# Substitutions in an antibody Fv against an ATPase N-terminal domain

A tyrosine, set in a loop just ahead of a glutamate and an aspartate, is the most distinctive residue of this site. The target is an Armatimonadota bacterium protein containing an ATPase F1/V1/A1 alpha/beta subunit N-terminal domain.

Target sequence: MVVGKIWRISGPLVIAENMKGAQVYEVVEVGDEALIGEIIGLEGDRAIIQVYEDTGGLTVGEKVVGTGKPLLPY

Starting antibody Fv: VH: EVQLVQSGPEVKKPGASIKVSCRASGYNFSGRVLTWVRQAPGQGLEWMGWILPSIGLINSAQKFQGRVTMTTDTSTSTAYMEVRSLRSDDTAVYYCARFVKRRNSGPGKSYWGQGTLVTVSS VL: DIVMTQSPLSLPVTLGQPASISCRSSRGLPRTDGDTKLNWFQQRPGQSPRRLIHNLSYRDSGVPDRFSGSGSRTDFTLKISRVEAEDVGVYYCMQSLNFLYTFGQGTKVEIK

Predicted complex (target, then binder):
């Protein structure tokens, strides 16, 4: 399982660092509340994540945990 | 305060369908997962599935795929769970619930509807 | 599917004594960044369930510290350090790995 950290938050988008080994379309758990997100891009060891739940309580430095699985078929 | 208020009890015949509603208040309904759990009389809890209203993302137990439909109406903050082709062993209390996990920013919490008794009998 | 098996299924207890409930998963639940996707629920007679503990050992709001969760891989335990009358009810473990949930069959705790 990949474990990274939030580096930047921009509305529903989160950029996480330390995401080496993660894959595009992988579902991730974002922040202390483990919000559902999806990796939509990779740049080096950083992942660009679209977060599908409310990001209002997130802060930089919170964990991002990979699931190794894509978003469900539906 | 977070509240989940469910529709009232119902009696159905085998082969019919049932649609249970769960009206949510006190949080961002569209942006949070809502879970459905049922409990047959005298039996344990059984997870049915969950829905994320904002994008219609659903995950459900394999045994319910094909018979159960979960939907939402975000304008009324209401979730619906429909079971088709009812059998007597679908008699249960049906719950909606919201689970909040936290580690560092305070304790987590669960919020549950009051339950909806659905009785399937001939 | 991951099957969760609880023991015992019925647990008579004496007030003030400790109680321990076991839960075993059919597949190892990974430990990722200190978290394991194992949760504990309580259902008092005639009430909706409530969660006691999430992600192995994190107590939910309003849950007394006499409840604690532990374990690893396939073997998990809920402990009540000193049983109180309000603890009567049925307790369930639930795994939540990969957003797919499975409950154990329940353990009924009652005062003897």

All structures and binding effects here come from computation, not measurement. HC and LC mark the antibody's heavy- and light-chain residues, numbered sequentially along each chain; residues without a prefix are the target's. Each design is built on and compared with the incumbent, the best design so far, and replaces it only by improving on it.

## HC Gly31 and Arg32 to asparagine

Q: What does asparagine in place of both HC Gly31 and HC Arg32, in CDR-H1, do?

A: The pair is expected to hurt, so the starting design stays. HC Asn31 keeps the backbone hydrogen bond to Asp54, but neutral HC Asn32 loses the salt bridge to Glu33. The pose shifts, and HC Lys101 and HC Arg102 lose their salt bridges too. Removing positive charge beside acidic residues may contribute.

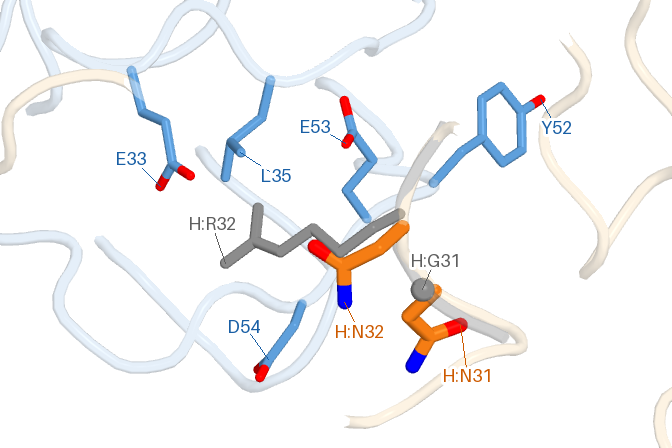
HC Asn31 and Asn32 near target Glu33 and Asp54, with old side chains gray, new ones orange and target residues blue. The close-ups each come from a single predicted structure, whose polar contacts are dashed; the text goes by what most predictions agree on, which may be fewer bonds.

## LC Lys37 to alanine, Phe99 to lysine

Q: How do alanine in place of LC Lys37 and lysine in place of LC Phe99 fare?

A: They are expected to hurt badly and are dropped. Alanine removes CDR-L1's salt bridge to Glu29. In CDR-L3, phenylalanine lay against Val27, Glu29 and Ile36; lysine keeps only Ile36 of these, adding a hydrogen bond to the Ala34 backbone. Lost charge pairing, lost hydrophobic cover or both could be responsible.

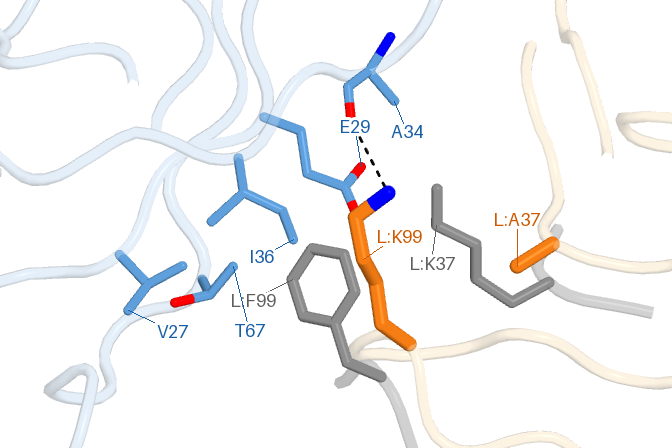
LC Ala37 and Lys99 with target Val27, Glu29, Ala34 and Ile36.

## HC Ile55 to phenylalanine, Arg102 to lysine

Q: What follows from phenylalanine in place of HC Ile55 and lysine in place of HC Arg102?

A: This design is expected to help and becomes the incumbent. In CDR-H2, isoleucine rested on Tyr52, while the broader ring also reaches Gln50. In CDR-H3, lysine touches Glu33 without arginine's salt bridge. Wider packing is a plausible reason, though neither substitution is isolated.

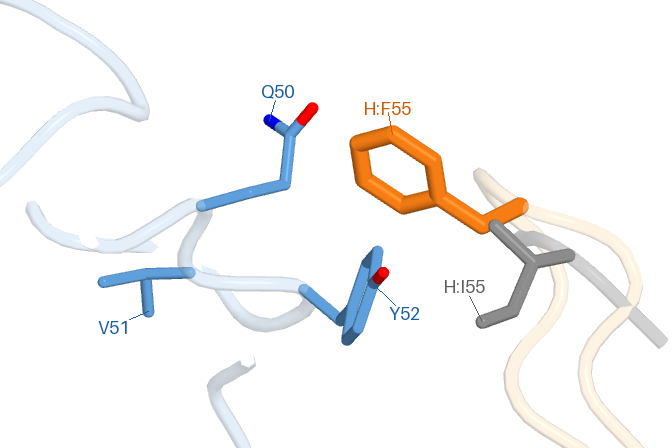
HC Phe55 replacing isoleucine beside target Gln50 and Tyr52.

## HC Phe55 to glutamate

Q: What about glutamate in place of HC Phe55?

A: Expect it to hurt badly; phenylalanine stays. Glutamate still meets Tyr52 but no longer reaches Gln50. It probably covers the tyrosine poorly, and it brings negative charge to an already acidic site.

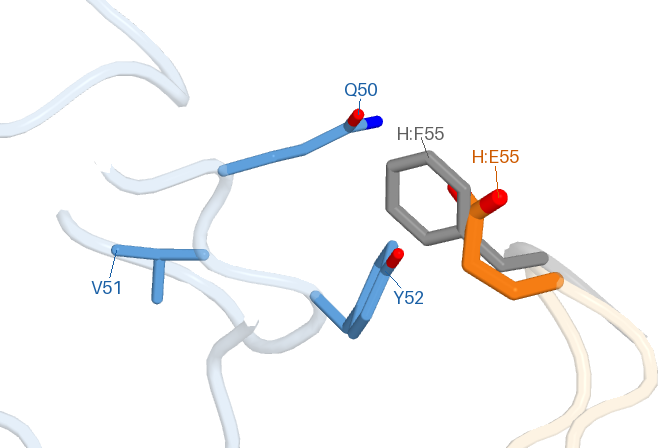
HC Glu55 replacing phenylalanine beside target Gln50 and Tyr52.

## HC Lys101 to histidine

Q: What does histidine in place of HC Lys101, in CDR-H3, do?

A: Little change is expected, and the incumbent stands. By now the lysine only grazes Glu29, Asp32, Glu33 and Ala34, and histidine just brushes Asp32 and Glu33. One loose contact seems to replace another.

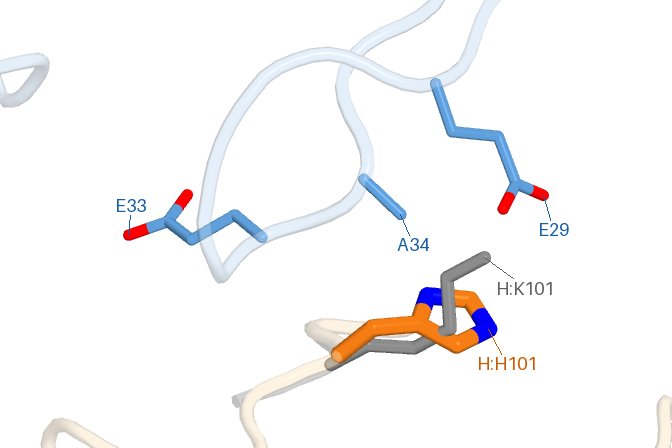
HC His101 replacing lysine near target Glu29, Glu33 and Ala34.

## HC Lys101 to arginine

Q: And arginine in place of HC Lys101?

A: Arginine is expected to help and joins the incumbent. Where lysine made only glancing contact, it forms a salt bridge with Glu53 and a hydrogen bond to the Ala34 backbone. Its long, forked guanidinium group likely spans partners that lysine and histidine do not engage.

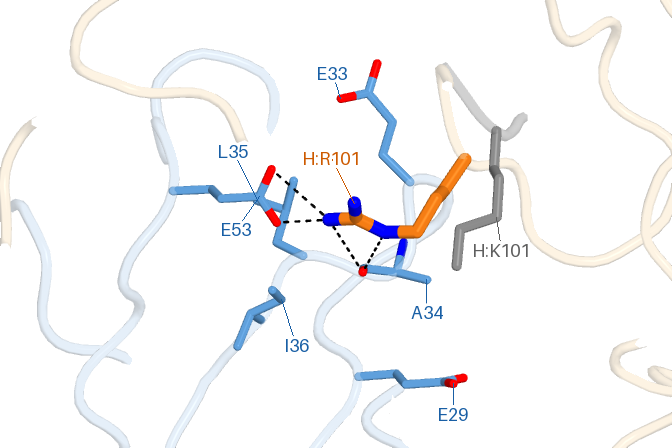
HC Arg101 replacing lysine among target Glu33, Ala34 and Glu53.

## HC Ile58 to phenylalanine, LC Thr32 to isoleucine

Q: How do phenylalanine in place of HC Ile58 and isoleucine in place of LC Thr32 fare?

A: Together they are expected to help, and both carry forward. HC Phe58, in CDR-H2, skims Leu72, whereas isoleucine had no lasting contact. LC Ile32, in CDR-L1, meets Met1 as threonine did, with a more hydrophobic surface. Elsewhere, HC Val33 gains contact with Ile36 and LC Asn98 with Thr67, while HC Leu57 leaves Leu71. Neither substitution can be credited alone.

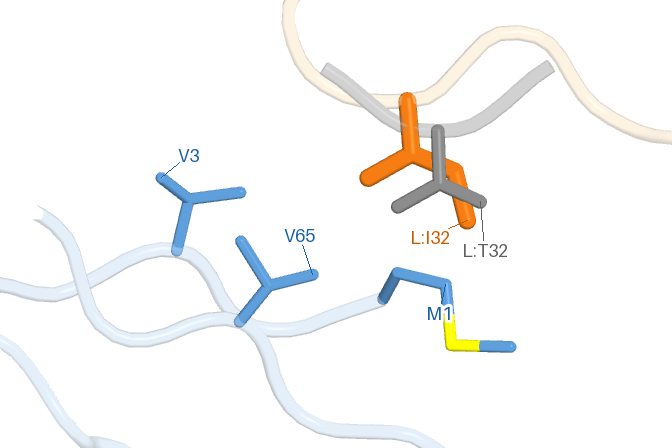
LC Ile32 replacing threonine near target Met1, Val3 and Val65.

## HC Gly106 to asparagine, LC Pro30 to valine

Q: What comes of asparagine in place of HC Gly106 and valine in place of LC Pro30?

A: The combination is expected to hurt and is discarded. Neither position, in CDR-H3 and CDR-L1 respectively, holds the target before or after, so direct contacts do not explain this. Glycine and proline have unusual backbone preferences, and replacing them may disturb the loops.

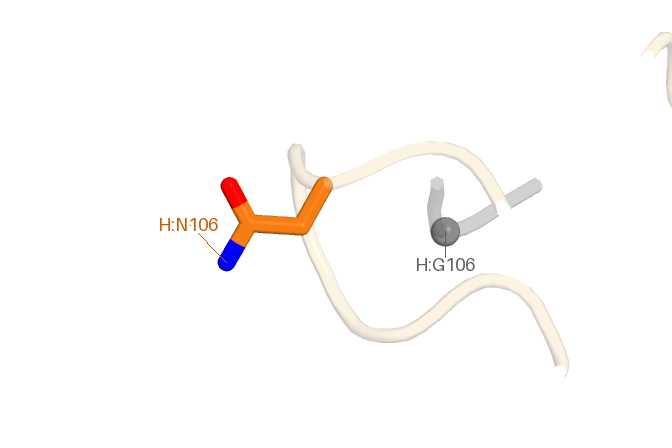
HC Asn106 with the old binder laid onto the new pose, and no target residue close enough to draw.

## HC Pro107 to aspartate, Gly108 to alanine

Q: What do aspartate in place of HC Pro107 and alanine in place of HC Gly108 do?

A: They are expected to make no real difference, leaving the incumbent unchanged. Old and new residues alike lack steady target contact, and this stretch of CDR-H3 appears to tolerate the pair.

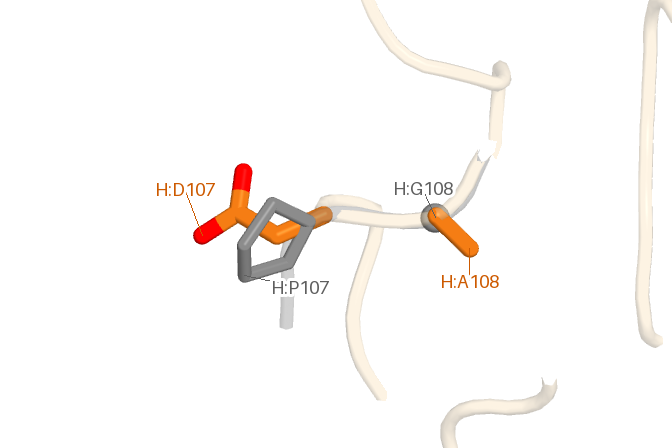
HC Asp107 and Ala108, with no target residue close enough to draw.

## HC Trp50 to alanine, Leu52 to valine

Q: What happens with alanine in place of HC Trp50 and valine in place of HC Leu52?

A: Shrinking both CDR-H2 residues is expected to hurt greatly, and neither substitution is kept. Tryptophan covered Ile36 and Leu71, which alanine cannot reach. Leucine touched Ile36 and Tyr52; valine retains only Tyr52. Uncovering the hydrophobic patch around Ile36 is the likely cost.

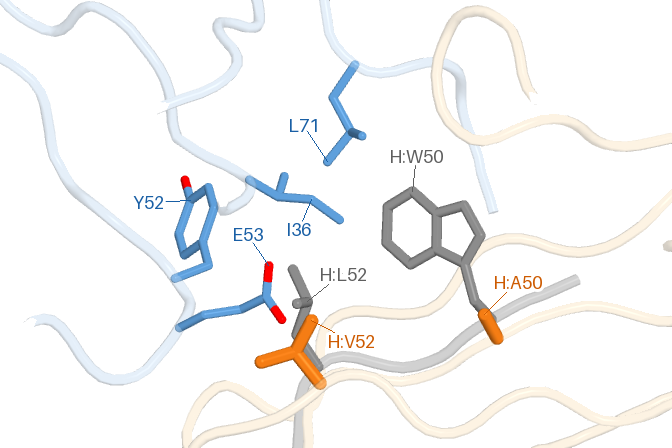
HC Ala50 and Val52 facing target Ile36, Tyr52 and Leu71.

## HC Phe55 to leucine

Q: How does leucine in place of HC Phe55 fare?

A: It is expected to hurt, so the ring remains. Leucine keeps Tyr52 but misses Gln50, and HC Leu57 slips off Tyr52. Isoleucine and glutamate also missed Gln50, suggesting that this position benefits from aromatic breadth as well as hydrophobicity.

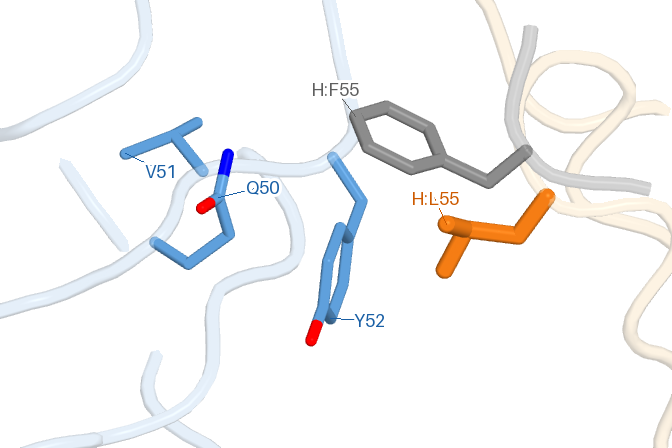
HC Leu55 replacing phenylalanine beside target Gln50 and Tyr52.

## HC Gly31 to asparagine, Asn59 to phenylalanine

Q: What results from asparagine in place of HC Gly31 and phenylalanine in place of HC Asn59?

A: The pair is expected to hurt severely and is set aside. In CDR-H2, HC Phe59 adds Leu71 to the existing Leu72 contact. HC Asn31 keeps its backbone bond to Asp54 and presses against that residue, but HC Asn28 loses its hydrogen bond there, as in the earlier design with this substitution. Crowding is possible, though neither substitution is tested alone.

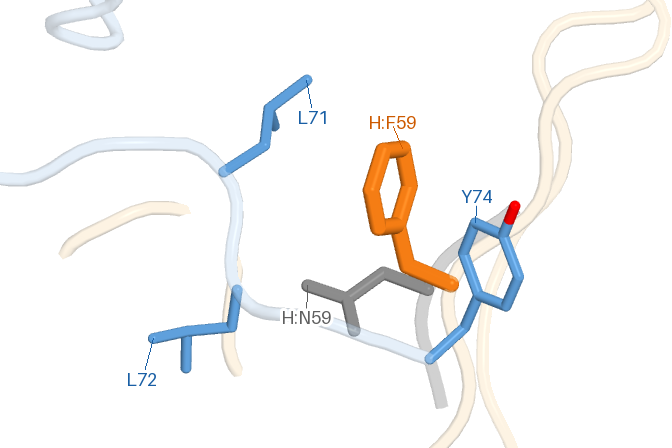
HC Phe59 replacing asparagine near target Leu71 and Leu72.

## HC Arg32 to isoleucine

Q: What does isoleucine in place of HC Arg32 do?

A: This substitution is expected to hurt; arginine stays. It forms a salt bridge with Glu33 and a hydrogen bond to the Asp54 backbone, whereas isoleucine merely grazes Glu53. Together with the earlier asparagine design, this suggests a need for a long, positive side chain.

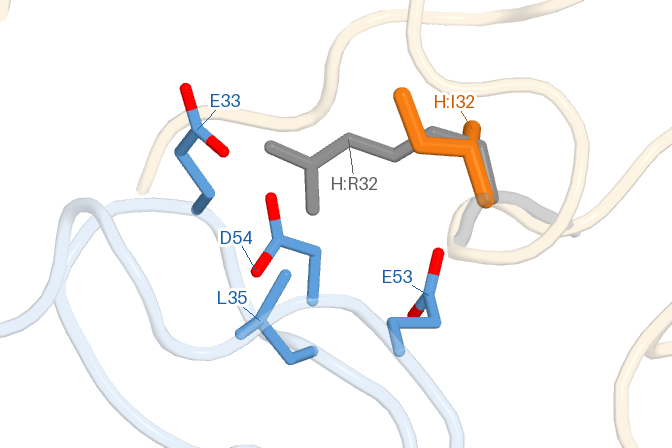
HC Ile32 replacing arginine near target Glu33, Glu53 and Asp54.

## HC Val33 to arginine, LC Lys37 to histidine

Q: How do arginine in place of HC Val33 and histidine in place of LC Lys37 fare?

A: The expected effect is about neutral, so the incumbent holds. In CDR-H1, HC Arg33 gives up valine's Ile36 contact and takes over the Glu53 salt bridge and Ala34 backbone bond from HC Arg101. LC His37 hydrogen-bonds to Glu29 where lysine made a salt bridge. Interactions seem to be traded rather than added.

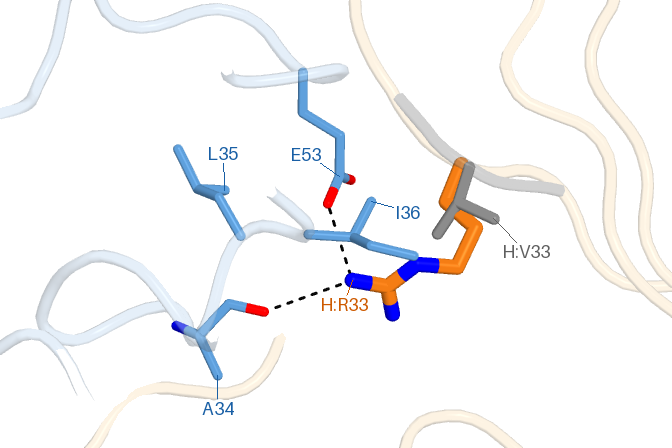
HC Arg33 replacing valine near target Ala34, Ile36 and Glu53.

## HC Pro107 to aspartate

Q: What about aspartate in place of HC Pro107 on its own?

A: No appreciable change is expected, and proline is retained. Neither residue engages the target, so the negative charge probably sits too far from the acidic surface to matter.

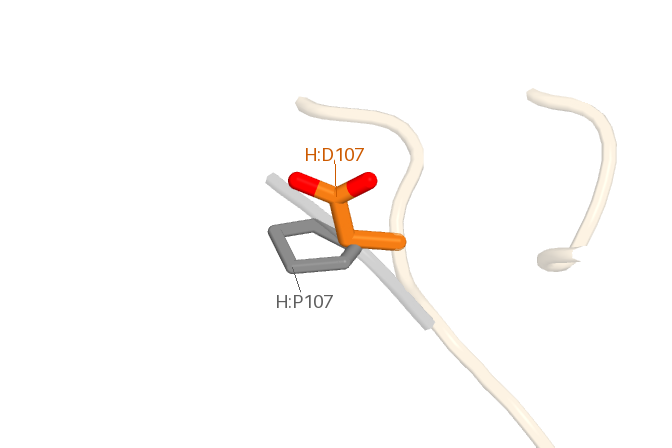
HC Asp107 replacing proline, with no target residue close enough to draw.

## HC Phe58 to lysine

Q: What follows from lysine in place of HC Phe58?

A: Lysine is expected to hurt and is not adopted. The light touch on Leu72 disappears, and HC Val33 loses both its Ile36 contact and its backbone bond to Glu53. Because the ring contacts so little, its role may be indirect, perhaps positioning nearby residues.

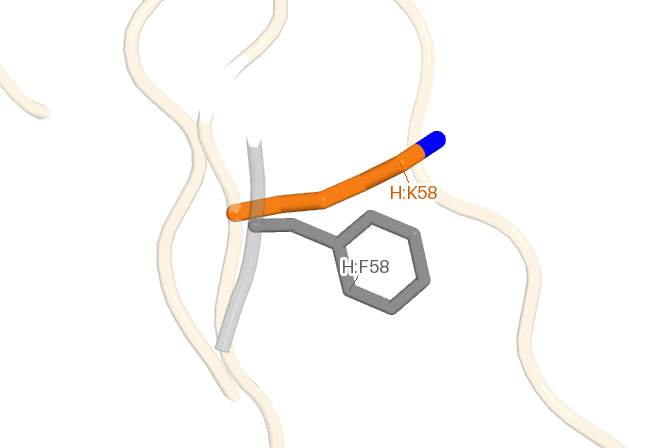
HC Lys58 replacing phenylalanine, with no target residue close enough to draw.

## HC Arg101 to asparagine, Arg103 to histidine

Q: What do asparagine in place of HC Arg101 and histidine in place of HC Arg103 do?

A: They are expected to hurt, and both arginines remain. HC Asn101 loses Glu53 and Ala34, bonding to the Glu33 backbone instead. HC His103 lies against Glu33, without arginine's hydrogen bonds to the backbone of Gly31 and Asp32. HC Lys102 also loses the Glu33 salt bridge it makes in the incumbent. Shorter, largely neutral side chains probably suit this acidic loop less well.

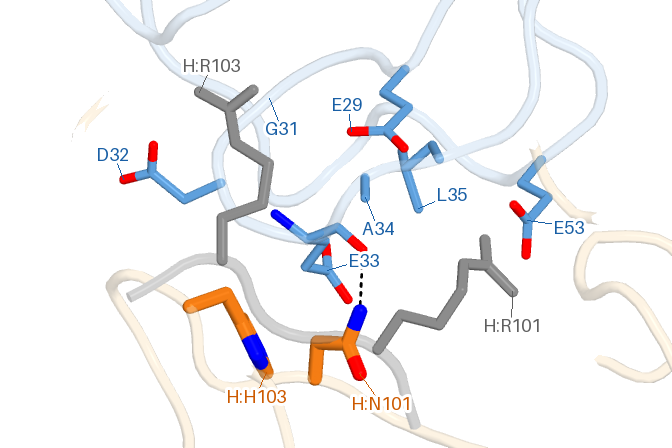
HC Asn101 and His103 near target Gly31, Asp32, Glu33, Ala34 and Glu53.

## HC Asn59 to glutamine

Q: How does glutamine in place of HC Asn59 fare?

A: It is expected neither to help nor to hurt, so asparagine stays. The longer amide keeps Leu72 and also reaches Pro73, a contact that apparently adds little.

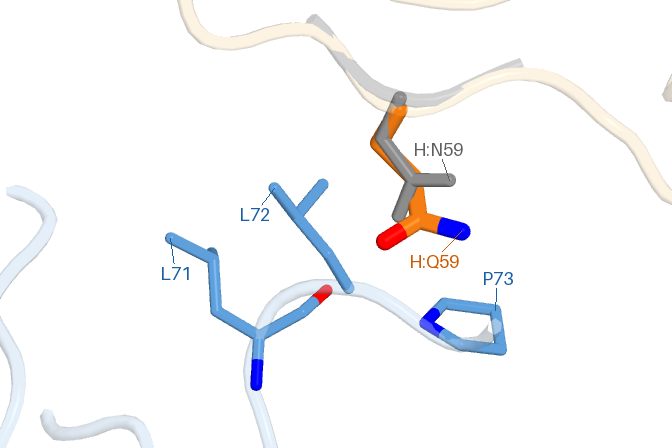
HC Gln59 replacing asparagine near target Leu72 and Pro73.

## The resulting design

The best design carries HC Phe55, HC Phe58, HC Arg101, HC Lys102 and LC Ile32. It is predicted to bind far better than the starting antibody, with a confidently modelled interface.

Final sequence: VH: EVQLVQSGPEVKKPGASIKVSCRASGYNFSGRVLTWVRQAPGQGLEWMGWILPSFGLFNSAQKFQGRVTMTTDTSTSTAYMEVRSLRSDDTAVYYCARFVRKRNSGPGKSYWGQGTLVTVSS VL: DIVMTQSPLSLPVTLGQPASISCRSSRGLPRIDGDTKLNWFQQRPGQSPRRLIHNLSYRDSGVPDRFSGSGSRTDFTLKISRVEAEDVGVYYCMQSLNFLYTFGQGTKVEIK

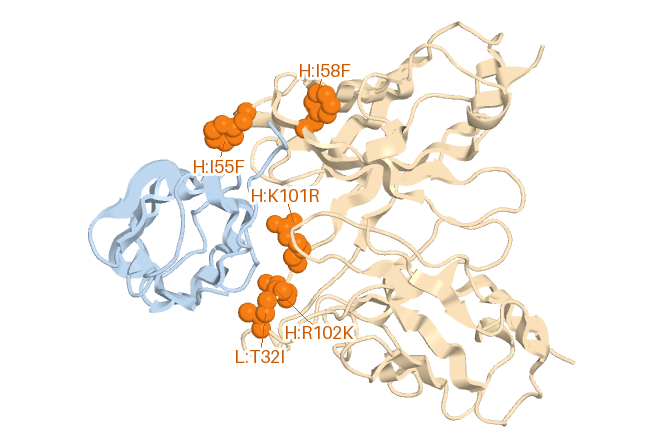
The final complex, with the target pale blue, the antibody pale orange and side chains that differ from the start as orange spheres.

## What this target wants from a binder

The predictions favor long, positive side chains facing the acidic loops: HC Arg32 at Glu33, and HC Arg101 at Glu53 and the Ala34 backbone. HC Lys102 at Glu33, HC Arg103 along Gly31 and Asp32, and LC Lys37 at Glu29 extend this pattern, although they were changed only in pairs.

They also favor broad hydrophobic cover: an aromatic ring at HC position 55 over Gln50 and Tyr52, and bulky HC Trp50, HC Leu52 and LC Phe99 around Ile36. At the edge, HC Phe58 is preferred to lysine, and LC Ile32 rests on Met1.

The models argue against shrinking those hydrophobic residues, placing an acid against Tyr52 or removing the contacting arginines. Asparagine at HC position 31 and replacements of HC Gly106 and LC Pro30 also warrant caution, on evidence from pairs. Extra contacts alone bring no predicted gain when they only graze the edge or take over a neighbor's partners.